# Antibody substitutions against a Pediococcus pentosaceus phage tail tube assembly chaperone

The site on this phage tail tube assembly chaperone from Pediococcus pentosaceus mixes nonpolar and polar side chains on helices beside an acidic loop. An antibody Fv must bury the nonpolar surface without depriving polar groups of partners. All structures and effects described here come from computation, not experiment.

Target sequence: MAVKINAKILGINKPIEVKESNRNLKLAMKLQIKFAENSEIDSDDAMESITGLLEIEEATTEFISTVLRLNEKQQEELEDLDQEETGDLLQEVLSKLLHLDEAEDEDNGEPVKK

Starting Fv: VH: QVQLVQSGAEVKKPGSSVKVSCKASGGIDTKVPISWVRQAPGQGLEWMGWILPLLDTTNYAQKFQGRVIITADESSNTAYMELNSLKSEDTAVYYCAKDKPVLVSGSIPILVTLLEIWGQGTMVTVSS VL: DIVLTQTPLSLPVSLGDQASISCRSSQSLVYGNRKNLLHWYLQKPGQSPKLLIYKVSNRFSGVPDRFSGSGSGTDFTLKISRVEAEDLGVYFCSQSLLGLPHTFGAGTKLELK

A model of the two together, with the target as the first chain:
């Protein structure tokens, strides 16, 4: 089975077909576990906090690049996104790949369309 | 919709082991954890651990580390919880529960999990 | 580890009363700048727990609108505007995130006077 991912924010006008392979599903789950592991870092140590944020950013860009099979130019486009834009793209990939409904935190409107 | 049906009540002696089964009638979704929660008589809920079948990864509460083994058999759609070295304090109803992931949007999208579907519970009595 | 403290532990009511149950977290489960990942379960006598409210204020499917949740930071409240007989049982607050332990409060027993 495959899902179609909207990646227009990377300059890719046609939806990307992504296979619902065990490999892609495992990558998504491992990413989420890494996020959860970094949520346990409630530290006053500024270096530990910065390291955790960098690990999340690196894991996110690697995940998106791998799952969407981005070329080097598209990876550069991904790295040029701000945190909100990256989060929106990650939301699109995760919700489609895992067949989850999207919900805005503390937002009482419709799920954000991409 | 999935239903979780657990094995029947058991009476055990101190020092023995118990293995409780939890069959998912609609099948196991490997992308979501299956949790085990117990409740001693008249007491609250105590989370024991979960298994995430896709990754064959378990997480156990520190209190049960070294005594609990949680497994899943995808071919039989059944999860298991084994508790070793039983004590009288382990007398409780043992529940399995299927997590429901909810994706929370934001700058860092993250999955939270809810215990949506619960088995009927299995009473385990540990007595001399 | 997160500790959830519920008050009261027992709440006697008459049918038709408004009921209010508190849950206090020892710390927020923070991920990025997010907070308030608190849920409520109801366990009716002789039954398994059932999900009532997730993410503070979202009613789960089939939950009547007389149930409402509120709160932020470390202090959260479940309210029942008009208690019905089917609402009796033990209410648990809970926090969880994929890959982390589920945490439960000790429970609040809603019972008839």
């Amino acid at each position: 089975m495959a899902v179609k991912i909207n990646a227009k924010i990377l300059g890719i006008n046609k939806p990307i077909e992504v296979k619902e392979s065990n490999r892609n599903l495992k990558l998504a789950m491992k990413l989420q576990i890494k996020f959860a592991e970094n949520s346990e870092i409630d530290s006053d140590d500024a270096m530990e906090s910065i390291t955790g944020l960098l690990e999340i950013e690196e894991a996110t860009t690697e995940f998106i690049s791998t799952v969407l099979r981005l070329n080097e130019k598209q990876q550069e486009e991904l790295e040029d996104l701000d945190q909100e834009e990256t989060g929106d793209l990650l939301q699109e990939v995760l919700s489609k790949l895992l067949h989850l409904d999207e919900a805005e935190d503390e937002d009482n409107g419709e799920p954000v369309k991409k | 919709q999935v239903q979780l049906v657990q094995s029947g009540a058991e009476v055990k002696k101190p020092g023995s082991s118990v293995k409780v089964s939890c069959k998912a009638s609609g099948g196991i979704d490997t992308k979501v954890p299956i949790s085990w929660v117990r409740q001693a008589p008249g007491q609250g809920l105590e989370w024991m651990g979960w298994i995430l079948p896709l990754l064959d990864t378990t997480n156990y509460a520190q209190k049960f580390q070294g005594r609990v083994i949680i497994t899943a058999d995808e071919s039989s759609n059944t999860a298991y919880m084994e508790l070793n070295s039983l004590k009288s304090e382990d007398t409780a109803v043992y529940y399995c529960a299927k997590d429901k992931p909810v994706l929370v949007s934001g700058s860092i999208p993250i999955l939270v999990t809810l215990l949506e579907i619960w088995g009927q519970g299995t009473m385990v009595t540990v007595s001399s | 580890d997160i500790v959830l403290t519920q008050t009261p532990l027992s709440l006697p009511v008459s049918l038709g009363d408004q009921a209010s149950i508190s849950c206090r977290s020892s710390q927020s489960l923070v991920y990025g700048n997010r907070k308030n990942l608190l849920h409520w379960y109801l366990q009716k006598p002789g039954q398994s727990p059932k999900l009532l409210i997730y993410k503070v204020s979202n009613r789960f499917s089939g939950v009547p609108d007389r149930f409402s949740g509120s709160g932020s930071g470390t202090d959260f409240t479940l309210k029942i505007s008009r208690v019905e007989a089917e609402d009796l049982g033990v209410y648990f607050c809970s926090q969880s995130l994929l890959g982390l332990p589920h945490t439960f409060g000790a429970g609040t027993k809603l019972e008839l006077k």

Binder residues are marked HC (heavy chain) or LC (light chain) and numbered sequentially along each chain; unmarked residues belong to the target. Each round modifies, and is compared with, the reference, meaning the best design so far.

## Round 1: HC Leu52Asp + LC Tyr31Asp

HC Leu52 grazes Met29 and Ile33, while LC Tyr31 rests on Ser39. The variant is expected to be a much weaker binder and is dropped. HC Asp52 only brushes Met29, and LC Asp31 has no stable contact. Charge beside nonpolar residues and lost packing may both contribute.

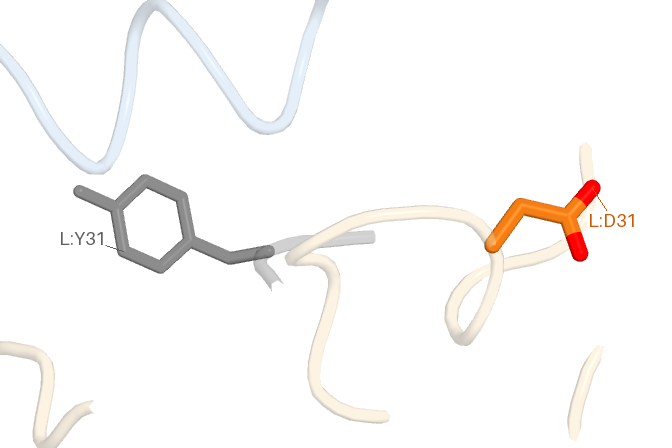
LC Tyr31Asp, with the old binder overlaid on the new pose, shows the old side chain in gray and the new in orange; target residues, blue elsewhere, are too distant to draw. Each close-up shows one of several predicted models, with close polar atoms joined by dashes; the text follows the consensus of the predictions, so the two can differ.

## Round 2: HC Ser105Lys + HC Ile110Val

HC Ser105 lightly touches Gln91, Ala103 and Asp105; HC Ile110 packs against Phe35. Predicted affinity is essentially unchanged, and the reference stands. HC Val110 preserves the Phe35 contact, while HC Lys105 meets Gln91 and forms a salt bridge with Glu104. Solvent exposure may limit that bridge's value.

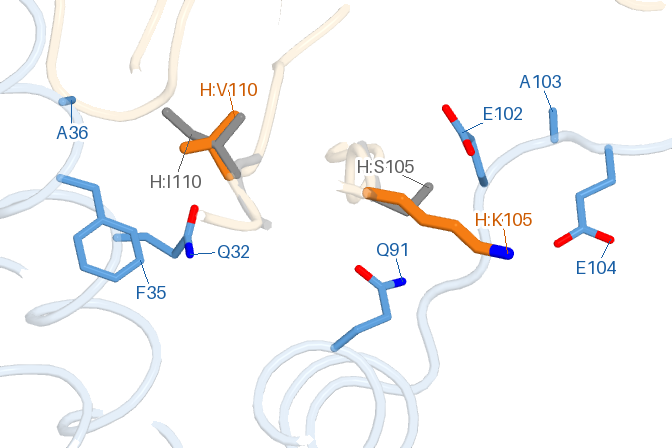
HC Ser105Lys + HC Ile110Val is shown with Phe35, Gln91 and Glu104.

## Round 3: HC Ile108Gln + HC Leu111Gly

HC Ile108 lies against Phe35 and Ile56. HC Leu111 packs on Gln32 and hydrogen-bonds to it through its backbone. These substitutions are expected to reduce affinity and are discarded. HC Gly111 retains only the hydrogen bond. HC Gln108 keeps the same neighbours, but its amide probably suits that nonpolar patch poorly.

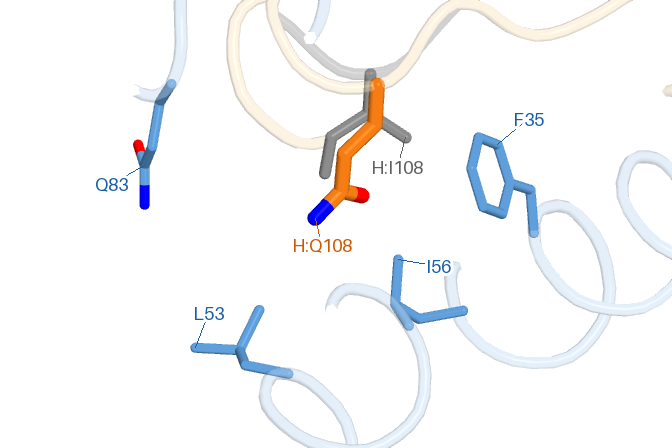
HC Ile108Gln is shown with Phe35, Leu53, Ile56 and Gln83.

## Round 4: HC Leu54Ile + HC Ile110Leu

HC Leu54 contacts Leu25 and Lys26, and HC Ile110 contacts Phe35. No appreciable change in affinity is expected, so the reference stays. Both replacements keep their partners, suggesting that these positions tolerate different aliphatic branching.

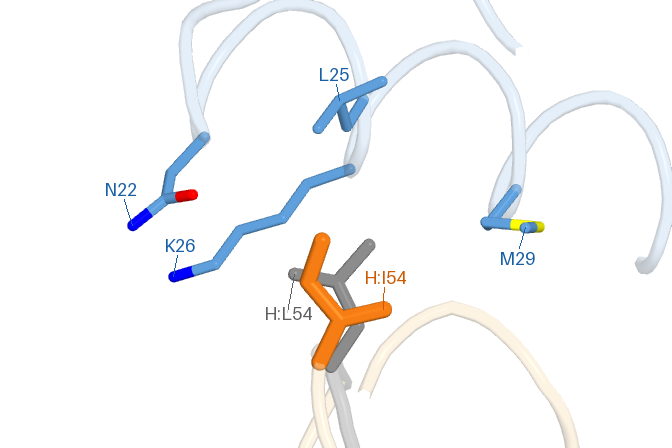
HC Leu54Ile is shown with Asn22, Leu25, Lys26 and Met29.

## Round 5: HC Ser105Glu + LC Tyr31Thr

HC Ser105 skims Gln91 and the acidic loop, and LC Tyr31 touches Ser39. This design is expected to be a weaker binder and is set aside. HC Glu105 packs against Gln91 without a salt bridge, while LC Thr31 loses Ser39. Repulsion from nearby target carboxylates is plausible, though inseparable from the light-chain change.

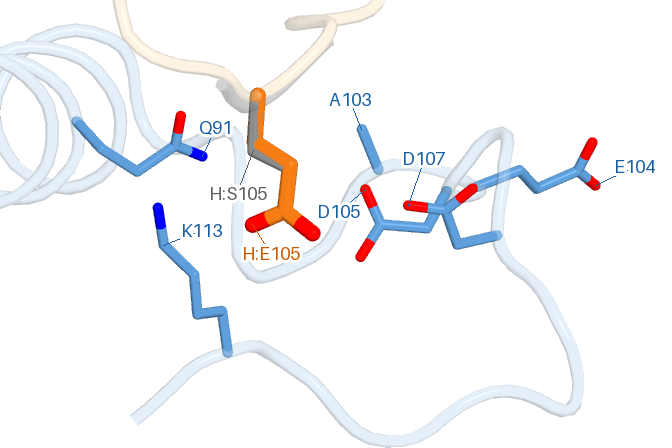
HC Ser105Glu is shown with Gln91, Glu104, Asp105 and Asp107.

## Round 6: HC Pro101Leu + LC Leu100Arg

HC Pro101 has marginal contact with Leu100 of the target; LC Leu100 sits against Ala36 and Glu40. The pair is expected to enhance affinity and enters the reference. LC Arg100 keeps Ala36 and forms a salt bridge with Glu40, whereas HC Leu101 only grazes Met29 and Leu100. Charge pairing is the likelier explanation, although neither substitution is tested alone.

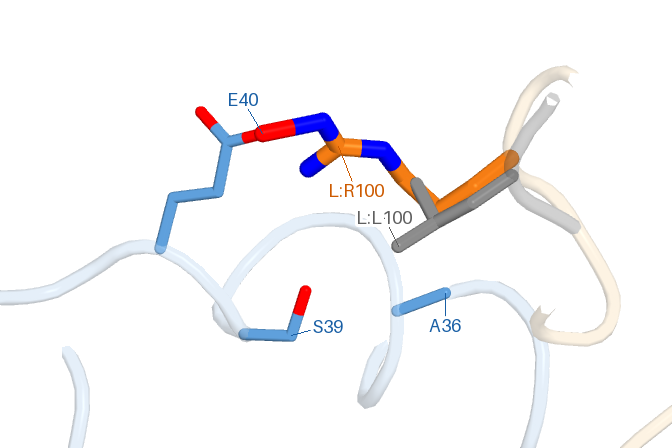
LC Leu100Arg is shown with Ala36, Ser39 and Glu40.

## Round 7: HC Val102His + HC Leu103Asn

HC Val102 has no persistent contact, while HC Leu103 nestles among Gln91, Leu94, Ser95 and Leu100. A large reduction in affinity is expected, and neither substitution is kept. HC His102 remains unengaged. HC Asn103 hydrogen-bonds to Ser95 and touches Leu100 and Ala103, but leaves Gln91 and Leu94. The new bond probably cannot repay the lost hydrophobic packing.

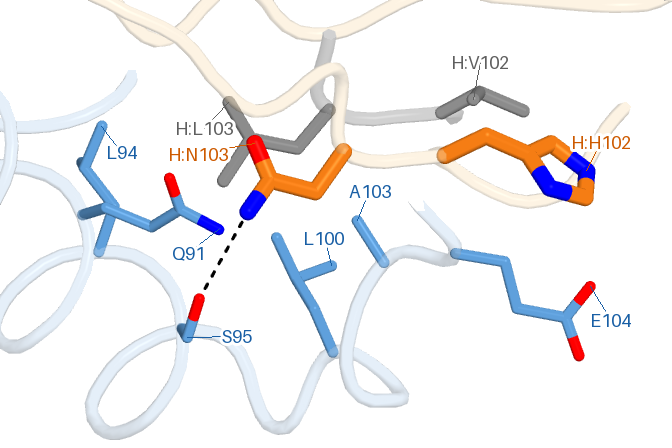
HC Val102His + HC Leu103Asn is shown with Gln91, Leu94, Ser95 and Leu100.

## Round 8: LC Tyr31Val + LC Gly32Tyr

LC Tyr31 leans on Ser39, and LC Gly32 makes no steady contact. The result is expected to be a stronger binder and becomes the reference. LC Val31 retains Ser39. LC Tyr32 packs against Phe35, Asn38, Ser39 and Ile56 and hydrogen-bonds to the backbone of Phe35 and Ser39. Elsewhere, HC Leu103 gains a backbone hydrogen bond with Ala103. The new tyrosine plausibly helps by combining burial with polar anchoring, but its contribution is not isolated.

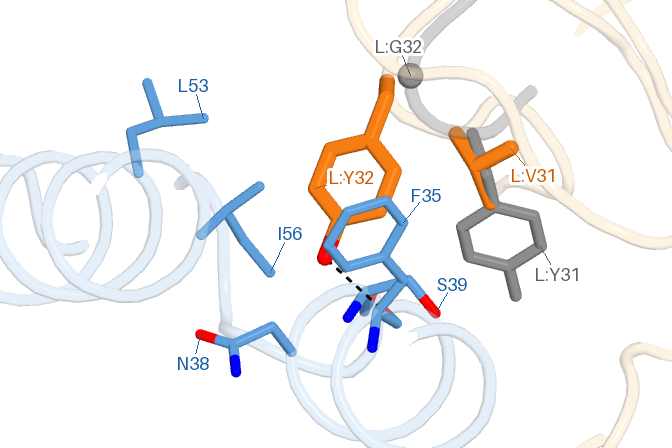
LC Tyr31Val + LC Gly32Tyr is shown with Phe35, Asn38, Ser39 and Ile56.

## Round 9: HC Leu111Ser + LC Lys55Asn

HC Leu111 now packs against Met29 and Gln32, with its backbone bonded to the latter. LC Lys55 just reaches Glu104 and Asp105. Binding is expected to stay about level, leaving the reference in place. HC Ser111 keeps the backbone bond and adds a hydrogen bond to Gln32, perhaps offsetting lost packing. LC Asn55 merely brushes Ala103.

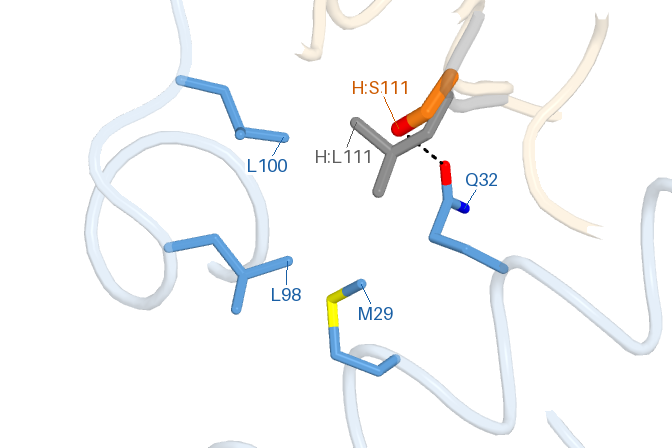
HC Leu111Ser is shown with Met29, Gln32, Leu98 and Leu100.

## Round 10: LC Asn33His + LC Lys35Thr

Both original residues graze Asn108, and LC Lys35 also skirts Asp105 and Asp107. The variant is expected to bind comparably and is not adopted. Neither replacement holds a contact, suggesting that these glancing interactions contribute little.

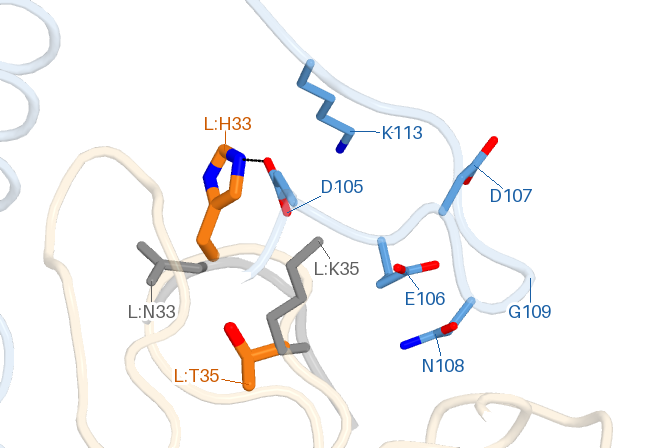
LC Asn33His + LC Lys35Thr is shown with Asp105, Asp107 and Asn108.

## Round 11: HC Leu55Gln + HC Leu111Asn

HC Leu55 lies along Lys26 and Lys30; HC Leu111 engages Met29 and Gln32. The substitutions are expected to reduce affinity sharply and are rejected. HC Gln55 keeps its neighbours and hydrogen-bonds to the Lys26 backbone. HC Asn111 adds a hydrogen bond to Gln32 but loses Met29. These contacts do not explain so large a drop. Since serine is tolerated at HC 111, desolvating the amide at HC 55 may be responsible.

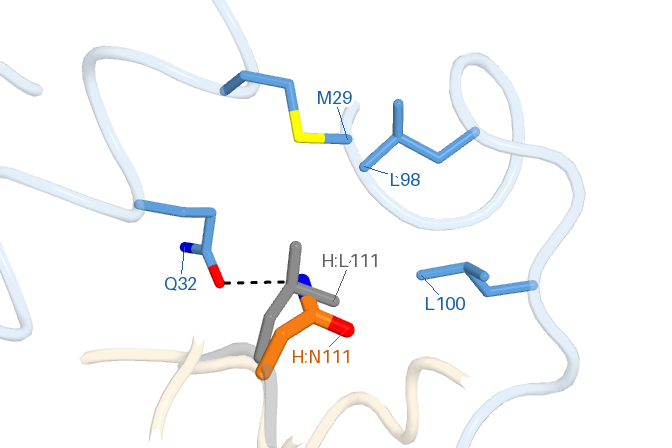
HC Leu111Asn is shown with Met29, Gln32, Leu98 and Leu100.

## Round 12: HC Leu54Phe + HC Leu103Ala

HC Leu54 touches Leu25 and Lys26. HC Leu103 packs against Gln91, Leu94 and Ser95 and shares a backbone hydrogen bond with Ala103. A far weaker binder is expected, so the reference holds. HC Phe54 adds Asn22 to the existing contacts, but HC Ala103 trades all its former partners for Leu100. Truncation probably leaves the helix surface unfilled, though the phenylalanine could also carry a cost.

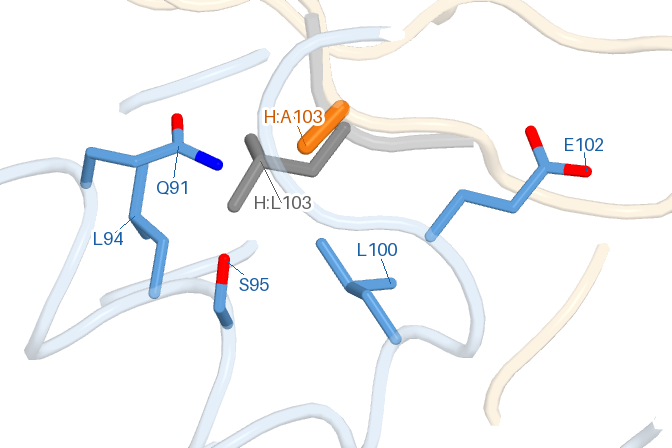
HC Leu103Ala is shown with Gln91, Leu94, Ser95 and Leu100.

## Round 13: HC Leu101Ile + HC Leu103Arg

HC Leu101 packs on Leu100, while HC Leu103 engages Gln91, Leu94, Ser95 and Ala103. Affinity is expected to fall steeply, and the variant is abandoned. HC Ile101 only brushes Met29 and Leu100. HC Arg103 contacts Leu100 alone and forms no salt bridge. As with asparagine and alanine, the likely cost is lost packing around Leu94.

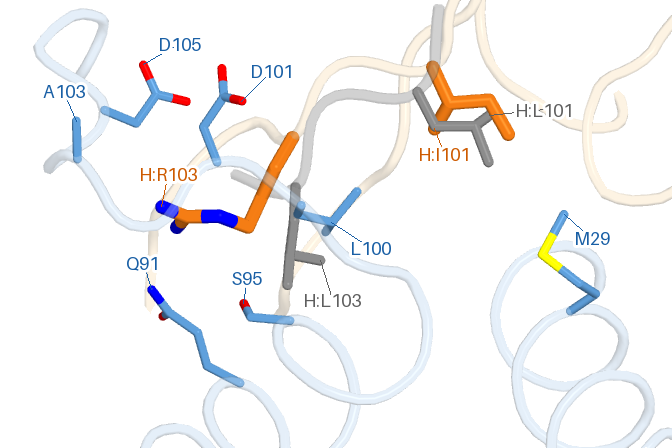
HC Leu101Ile + HC Leu103Arg is shown with Met29, Gln91, Ser95 and Leu100.

## Round 14: LC Arg34Pro + LC Leu97Tyr

LC Arg34 contacts Asn108, and LC Leu97 contacts Ala36. Expected affinity remains similar, and the reference is retained. LC Pro34 loses its contact, while LC Tyr97 still covers Ala36. The Asn108 contact appears dispensable, and the ring finds no additional partner.

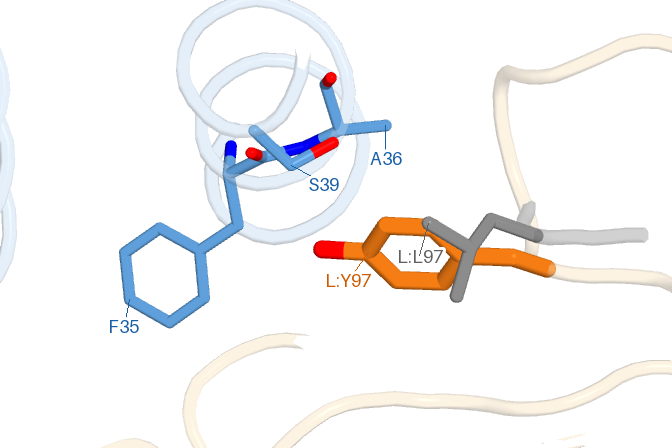
LC Leu97Tyr is shown with Phe35, Ala36 and Ser39.

## Final design and site preferences

The best design comes from round 8 and carries HC Pro101Leu + LC Tyr31Val + LC Gly32Tyr + LC Leu100Arg. Its interface is modelled with confidence, and it is expected to be a much stronger binder than the starting Fv.

Final Fv: VH: QVQLVQSGAEVKKPGSSVKVSCKASGGIDTKVPISWVRQAPGQGLEWMGWILPLLDTTNYAQKFQGRVIITADESSNTAYMELNSLKSEDTAVYYCAKDKLVLVSGSIPILVTLLEIWGQGTMVTVSS VL: DIVLTQTPLSLPVSLGDQASISCRSSQSLVVYNRKNLLHWYLQKPGQSPKLLIYKVSNRFSGVPDRFSGSGSGTDFTLKISRVEAEDLGVYFCSQSLLGRPHTFGAGTKLELK

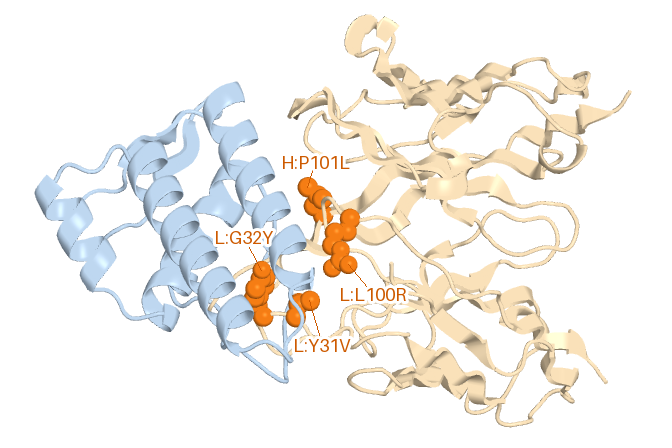
The final complex is shown with the target in pale blue, the binder in pale orange and substituted side chains as orange spheres.

Because substitutions come in pairs, individual preferences remain inferences. The predictions favor a nonpolar heavy-chain core: leucine at HC 103 against Leu94, isoleucine at HC 108 against Phe35 and Ile56, and aliphatic residues at HC 54, 55 and 110. The backbones of HC Pro109 and HC 111 anchor Gln32, with leucine or serine accepted at HC 111. On the light chain, they favor tyrosine at LC 32 beside valine at LC 31, and arginine at LC 100 facing Glu40, introduced together with HC Leu101.

The predictions most consistently disfavor replacing HC Leu103 with a small, polar or charged residue. They also caution against amides at HC 55 and 108 and acids at HC 52, HC 105 and LC 31. Added hydrogen bonds or salt bridges do not reliably improve predicted affinity, and appear most useful where the surrounding packing is preserved.